Side-chain changes in a minibinder against FabZ

The target was the 3-hydroxyacyl-[acyl-carrier-protein] dehydratase FabZ from Enterococcus faecalis.

Target sequence: MKKVMTATEIMEMIPNRYPICYIDYVDEIIPNEKIIATKNVTINEEFFQGHFPGNPTMPGVLIIEALAQVGSILILKMDQFEGETAYIGGINKAKFRQKVVPGDVLKLHFEIVKLRDFVGIGKATAYVEDKKVCECELTFIVGR

Starting binder sequence: GRIERILRQAERLSAQTEAGTPDLSLYFEWVYDLLGADTPESNAIWDEYFEKVGAAAREKLSQ

Predicted starting complex, target first:
């Protein structure tokens, strides 16, 4: 699948930087509706130093962080939210179904389920080789 | 029922907002439940309360 946004373009959209900048490129974006992006999980990830020595496993909460970053791209591309910041106020129904390890390629899906005014709920799902590894619902608020 | 809980949460948030002490965790719980309900009753609660309560929560988060 061709890249819709490169890592450099993503850095222009959201403020996340090393060591908490997890999105390598955007695969697909349907404005106001959904986004699919990719993170390559490599042996050089900073969080593998401590999680865990000799047994590198991506922390589940950092998979959710990656999903939130993907959601931020979709939300902040909306005209009404230009120049603002998206905050996560709640995580619901989080499930971690499979470990994520070096060599895995995360496909990160975020879809807006409800949006009213400046708050909403997004459905977030991460895949490795077409299997769900993580899913949750993210409640977000957009503000300046 | 569920709508009664959502209304009570809205009333508490409204009182907290008037007191200058909005509880963000109650606010996000309320938003999640309210948006998930999506009924004529929940929409009426949104129409009545969201403008005041939402603005206060948004302001608190930006600090």
């Amino acid at each position: 699948m061709k890249k819709v946004m490169t890592a450099t373009e993503i850095m222009e959209m959201i403020p996340n930087r090393y060591p908490i900048c997890y999105i390598d490129y955007v695969d697909e974006i349907i404005p106001n509706e959904k986004i699919i992006a990719t993170k390559n999980v490599t042996i050089n990830e900073e969080f593998f130093q401590g999680h865990f020595p000799g047994n590198p496993t991506m922390p589940g909460v950092l998979i959710i962080e990656a999903l939130a970053q993907v959601g931020s791209i979709l939300i902040l591309k909306m005209d009404q939210f230009e120049g603002e910041t998206a905050y996560i106020g709640g995580i619901n129904k989080a499930k971690f179904r499979q470990k994520v390890v070096p060599g895995d390629v995360l496909k990160l899906h975020f879809e807006i389920v409800k949006l009213r005014d400046f708050v909403g709920i997004g459905k977030a799902t991460a895949y490795v080789e077409d299997k769900k590894v993580c899913e949750c619902e993210l409640t977000f608020i957009v503000g300046r | 029922g569920r709508i009664e809980r959502i209304l009570r949460q809205a009333e508490r948030l409204s009182a907290q907002t008037e007191a200058g002490t909005p509880d963000l965790s109650l606010y996000f719980e309320w938003v999640y439940d309210l948006l998930g309900a999506d009924t004529p009753e929940s929409n009426a609660i949104w129409d009545e309360y969201f403008e005041k309560v939402g603005a206060a929560a948004r302001e608190k988060l930006s600090q």

All structures and effects on binding described here were predicted by computation, and none was measured.

Trial 1 put phenylalanine in place of Tyr27 and alanine in place of Ser62 in the starting binder, the first reference. Predicted affinity was far lower. Tyr27 had rested on the target's Val119 and Ile141, while Ser62 had grazed its Arg144. The variant could not be placed reliably, and neither change could be blamed alone.

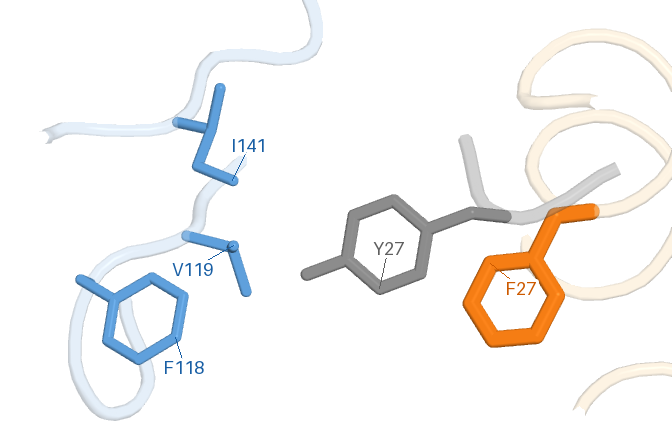
Phenylalanine (orange) in place of Tyr27 (gray), overlaid on the reference pose, with target Phe118, Val119 and Ile141 (blue). Here and below, any dashes link polar atoms that lie close in one sampled model; the text follows the consensus of the predictions, so the two can differ.

Trial 2 put lysine in place of Gly36, and the modelled interface improved, making this the reference. Glycine had only brushed target Ile121. Lysine packed against it and formed a salt bridge with target Glu137, despite the like charge of target Lys93 nearby. These contacts may have helped, but so may the removal of a flexible glycine from the binder's second helix.

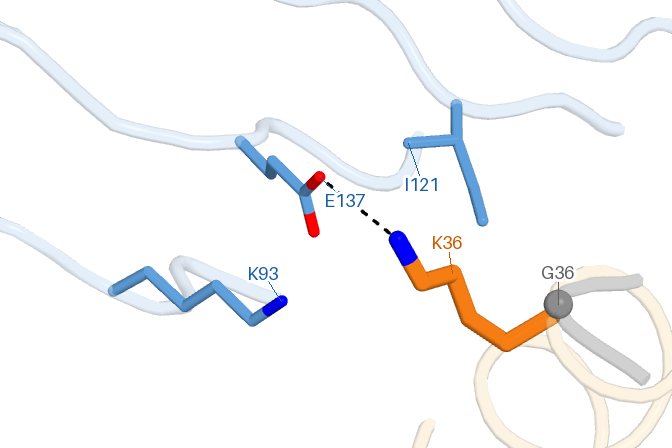
Lysine in place of Gly36, with target Lys93, Ile121 and Glu137.

Serine in place of Tyr32, in trial 3, was computed to be unfavorable. Tyrosine had lain against the target's Asn92 and Ile121 and hydrogen-bonded to its Glu137. Serine kept a hydroxyl but was probably too short to do either job.

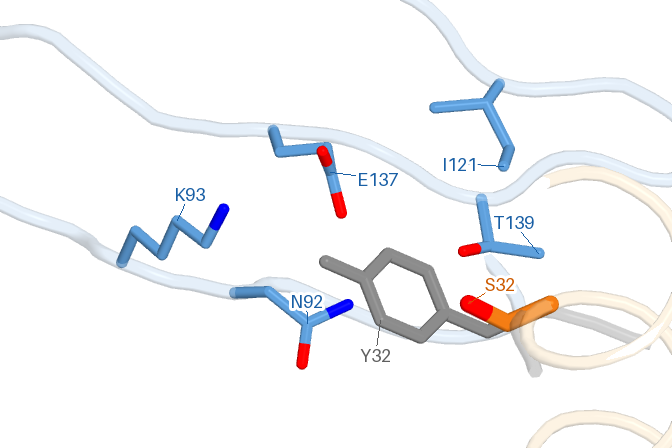
Serine in place of Tyr32, with target Asn92, Ile121, Glu137 and Thr139.

Trial 4 tested phenylalanine in place of Tyr27 alone, and predicted affinity was much higher. This became the reference. Tyrosine had by now packed only on target Ile141, whereas phenylalanine also reached target Val119, although binder Leu35 lost that valine and binder Trp46 lost target Asp117. A ring without a hydroxyl plausibly suited this nonpolar patch. The result cast suspicion on Ala62 in trial 1, though that variant also lacked Lys36.

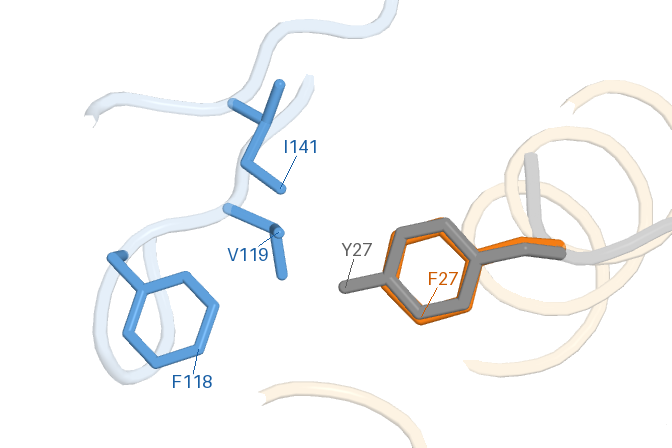
Phenylalanine in place of Tyr27, with target Phe118, Val119 and Ile141.

In trial 5, glutamate in place of Asn43 left predicted affinity about the same and was not kept. A hydrogen bond to target Arg116 gave way to a glancing contact, suggesting that the bond contributed little.

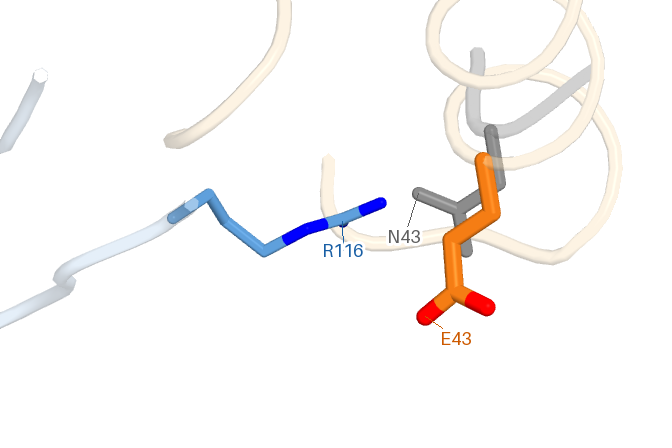
Glutamate in place of Asn43, with target Arg116.

Trial 6 combined proline in place of Glu51 with valine in place of Leu61. The pair was computed to be favorable, and both entered the reference. Valine kept leucine's contact with target Ile141 and added target Tyr87, while binder Arg58 lost its packing on target Gly143. Position 51 had no lasting target contact before or after, and proline usually strains a helix. The new nonpolar contact was thus a plausible cause, but neither change was tested alone.

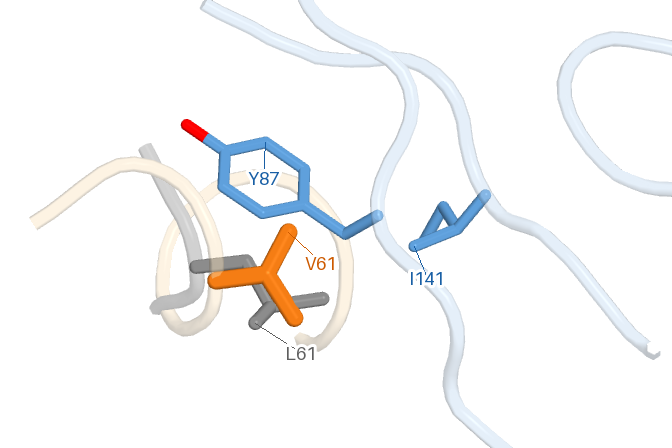
Valine in place of Leu61, with target Tyr87 and Ile141.

With leucine in place of Phe50, in trial 7, the modelled interface deteriorated sharply. From the third helix, the ring had covered the target's Asp117, Phe118 and Val119, but leucine reached only Asp117. It apparently gave up nonpolar packing while offering nothing to the aspartate's charge, and new contacts elsewhere did not compensate.

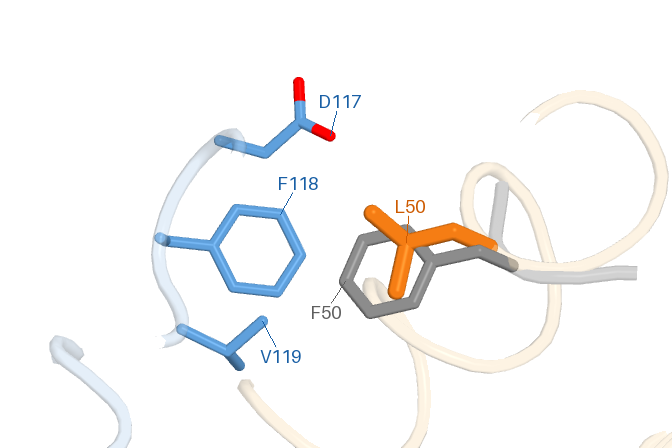
Leucine in place of Phe50, with target Asp117, Phe118 and Val119.

Trial 8 put asparagine in place of Val31 and tryptophan in place of Leu35, and predicted affinity was far lower. Asparagine still met target Val119, now setting a polar amide against a nonpolar side chain. Leucine had fitted among the target's Lys114, Arg116, Gly120 and Ile121, of which tryptophan retained only Lys114 and Ile121. Binder Phe27, Tyr32 and Lys36 also lost packing, so the bulky ring may have displaced the helix, though either change could have been responsible.

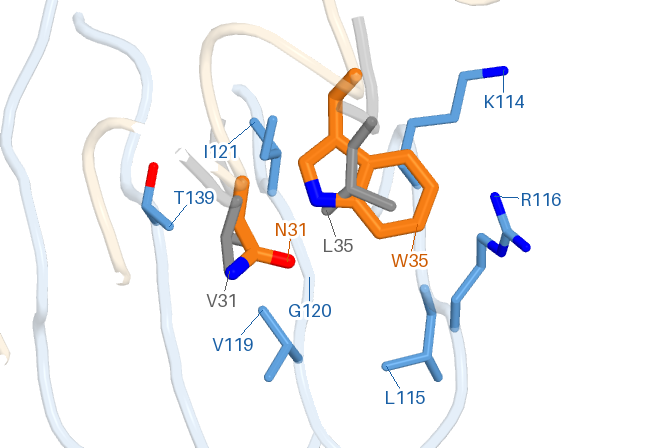
Tryptophan in place of Leu35 and asparagine in place of Val31, with target Lys114, Arg116, Val119, Gly120 and Ile121.

Lysine in place of Trp46, in trial 9, was computed to be strongly unfavorable. Tryptophan had spread over the target's Arg116, Asp117 and Val119. No dependable binding geometry emerged for the variant, so the loss of that broad surface and repulsion from Arg116 remained only possible explanations.

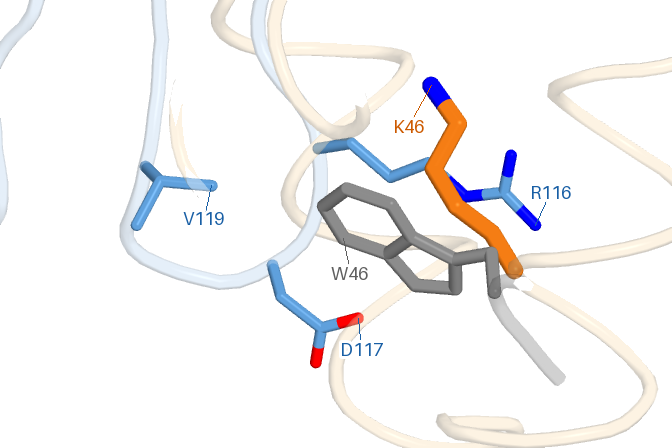
Lysine in place of Trp46, overlaid on the reference pose, with target Arg116, Asp117 and Val119.

Trial 10 introduced phenylalanine in place of Ala55 and tyrosine in place of Ser62. Predicted affinity hardly moved, and the reference stood. Phe55 packed against target Phe118, which alanine had scarcely reached. Tyr62 exchanged serine's hydrogen bond to the target backbone at Arg144 for backbone bonds at Thr85, Ile141 and Gly143. However, binder Arg58 lost its salt bridge to target Glu84 and its bond to the backbone of target Val142, so gains and losses may have cancelled.

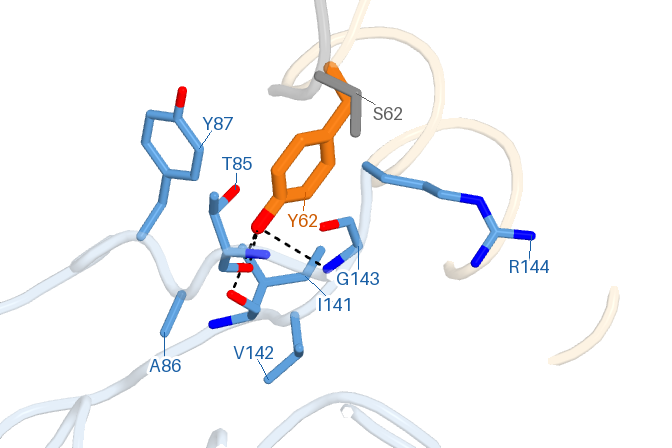
Tyrosine in place of Ser62, with target Thr85, Tyr87, Ile141, Gly143 and Arg144.

In trial 11, lysine in place of Phe50 was computed to be roughly neutral and was not adopted. Lysine lost the ring's contact with target Val119 but still lay against the target's Asp117 and Phe118, forming a salt bridge with the aspartate. That pairing, unavailable to leucine, probably made up for the lost packing.

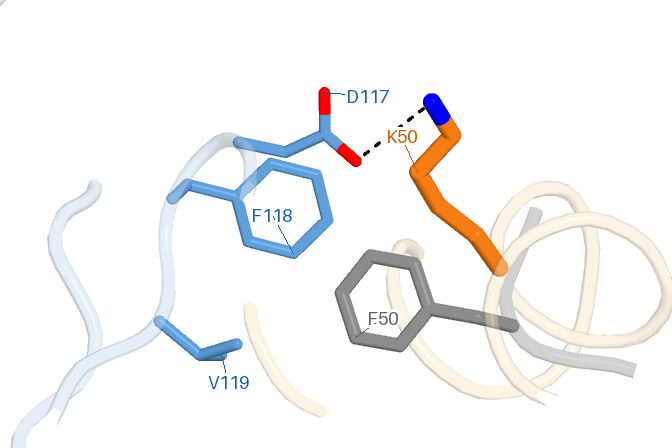
Lysine in place of Phe50, with target Asp117, Phe118 and Val119.

Trial 12 paired methionine in place of Phe28 with glutamate in place of Asn43. The modelled interface neither improved nor deteriorated, and the reference was retained. Flexible methionine preserved the ring's contacts with target Gly89 and Ile141 and added target Thr139 and Phe140. Glu43 this time formed a salt bridge with target Arg116. Binder Phe27 lost contact with target Ile141, perhaps offsetting these additions.

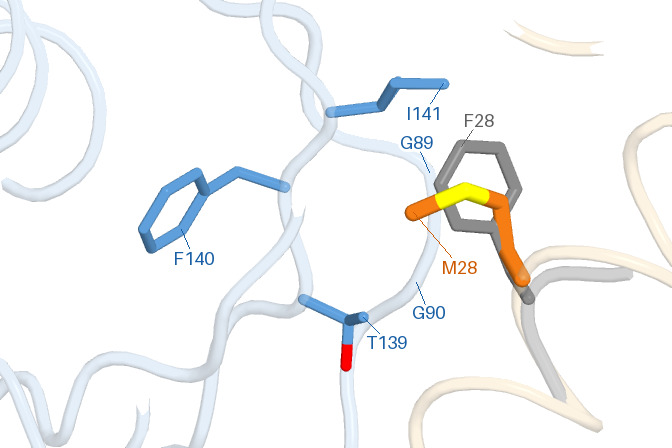
Methionine in place of Phe28, with target Gly89, Thr139, Phe140 and Ile141.

Trial 13 put tyrosine in place of both Trp46 and Arg58. Predicted affinity was essentially unchanged, and neither was carried forward. Tyr46 stayed on target Arg116 and hydrogen-bonded to target Asp117, but lost target Val119. Tyr58 replaced the salt bridge to target Glu84 with a hydrogen bond and lay against the target's Phe118 and Val142 through Arg144. Each tyrosine seemed to preserve a mixture of packing and polar contact.

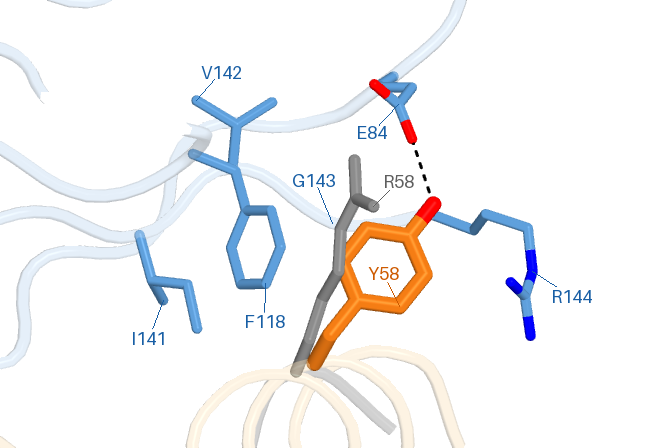
Tyrosine in place of Arg58, with target Glu84, Phe118, Val142, Gly143 and Arg144.

Glycine in place of Leu35, in trial 14, gave lower predicted affinity. Leucine's packing shrank to faint contacts with target Lys114 and Ile121, and binder Phe27 and Lys36 also lost packing. Glycine probably left a gap and may have loosened the helix.

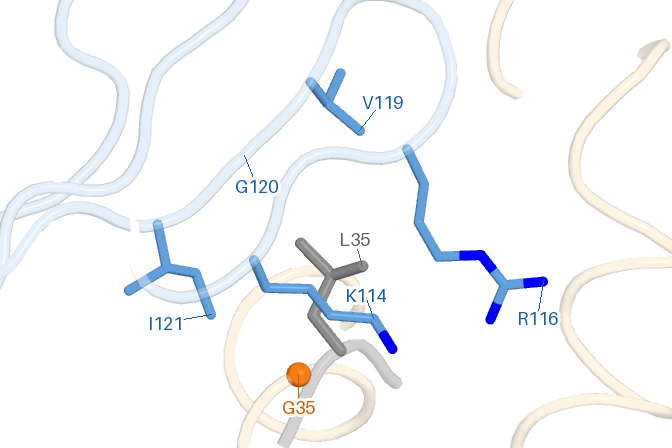
Glycine in place of Leu35, with target Lys114, Arg116, Gly120 and Ile121.

Trial 15 combined leucine in place of Phe50 with methionine in place of Arg58, and the modelled interface deteriorated greatly. Leu50 again missed target Val119. Methionine packed on the target's Tyr87 and Ile141 through Gly143 but lacked arginine's polar bonds, and binder Ser62 let go of target Arg144. Since Leu50 alone had been very costly, methionine's share was unclear.

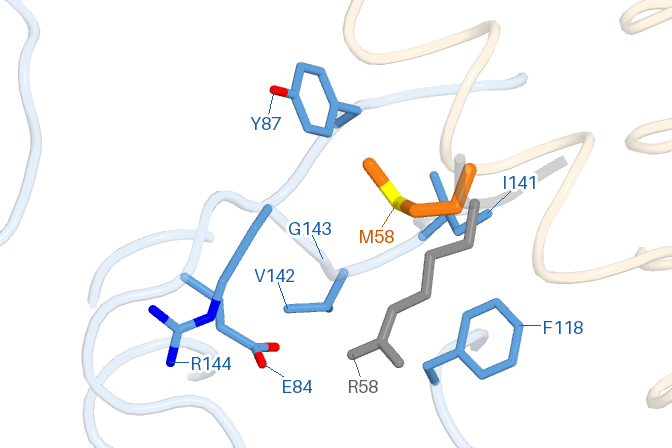
Methionine in place of Arg58, with target Glu84, Tyr87, Ile141, Val142 and Gly143.

In trial 16, glutamine in place of Leu35 with leucine in place of Asp38 was computed to be highly unfavorable. Glutamine lost the contacts with target Arg116 and Gly120. In the binder's loop, Leu38 touched target Lys114 but could not reproduce aspartate's salt bridge to it. Poorer packing, the missing charge or both may have been the cause.

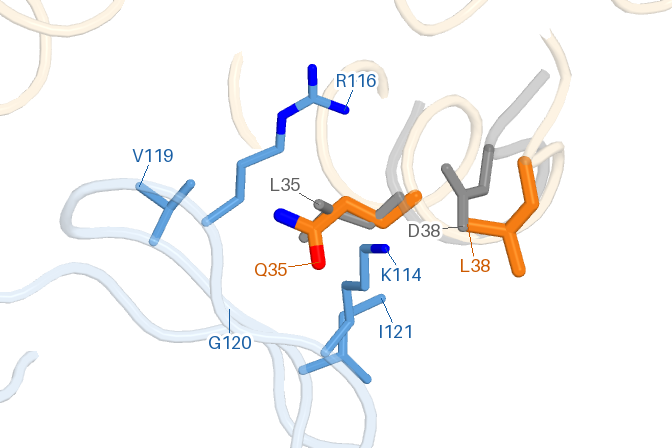
Glutamine in place of Leu35 and leucine in place of Asp38, with target Lys114, Arg116, Gly120 and Ile121.

Asparagine in place of Lys36, in trial 17, made no clear difference to predicted affinity, and lysine stayed. Asparagine only skimmed target Lys114 and Ile121, and the salt bridge to target Glu137 vanished, as did the like-charge encounter with target Lys93. Perhaps those charge effects had balanced, and the gain in trial 2 came mainly from replacing glycine.

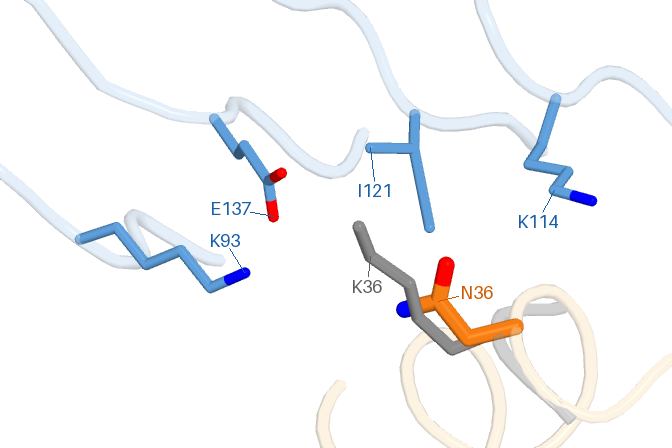
Asparagine in place of Lys36, with target Lys93, Lys114, Ile121 and Glu137.

Trial 18 put isoleucine in place of Arg58, and predicted affinity was lower. Isoleucine packed widely, on the target's Tyr87, Phe118 and Ile141 through Gly143, but lost the bonds to its Glu84 and its Val142 backbone. Binder Ser62 also lost its hydrogen bond to target Arg144. Extra nonpolar contact apparently could not replace these polar links.

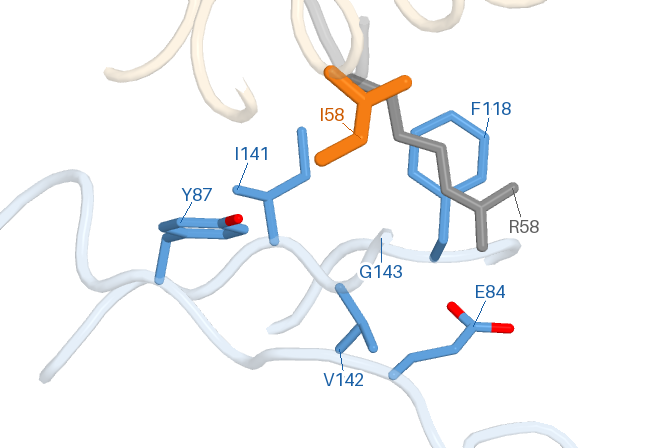
Isoleucine in place of Arg58, with target Glu84, Tyr87, Phe118, Ile141 and Val142.

The best design overall was the reference from trial 6, carrying Phe27, Lys36, Pro51 and Val61. Its predicted affinity was far higher than that of the starting binder, and its interface was modelled with confidence.

Final binder sequence: GRIERILRQAERLSAQTEAGTPDLSLFFEWVYDLLKADTPESNAIWDEYFPKVGAAAREKVSQ

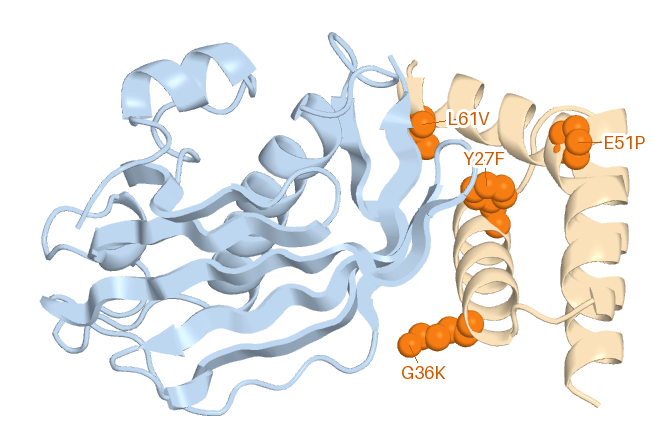
The whole final complex, with the target pale blue, the binder pale orange and the side chains that differ from the start as orange spheres.

The predictions favored a binder whose second helix laid nonpolar side chains across the target's Val119, Ile121 and Ile141. That meant phenylalanine at binder position 27 and leucine at 35, alongside Phe28 and Val31, with Tyr32 reaching target Glu137 and lysine or asparagine at 36. Loop residue Asp38 paired with target Lys114, though its value was never isolated.

On the third helix, they favored an aromatic residue at 46 against target Arg116, phenylalanine or lysine at 50 against target Asp117 and Phe118, and a long side chain at 58 able both to pack and to bond with target Glu84. Pro51 and Val61 were favored as a pair. The predictions argued against serine at 32, glycine at 35 or 36, lysine at 46, leucine at 50 and a purely nonpolar residue at 58. Less certainly, because they came only in paired changes, they also argued against asparagine at 31, tryptophan or glutamine at 35, leucine at 38 and alanine at 62.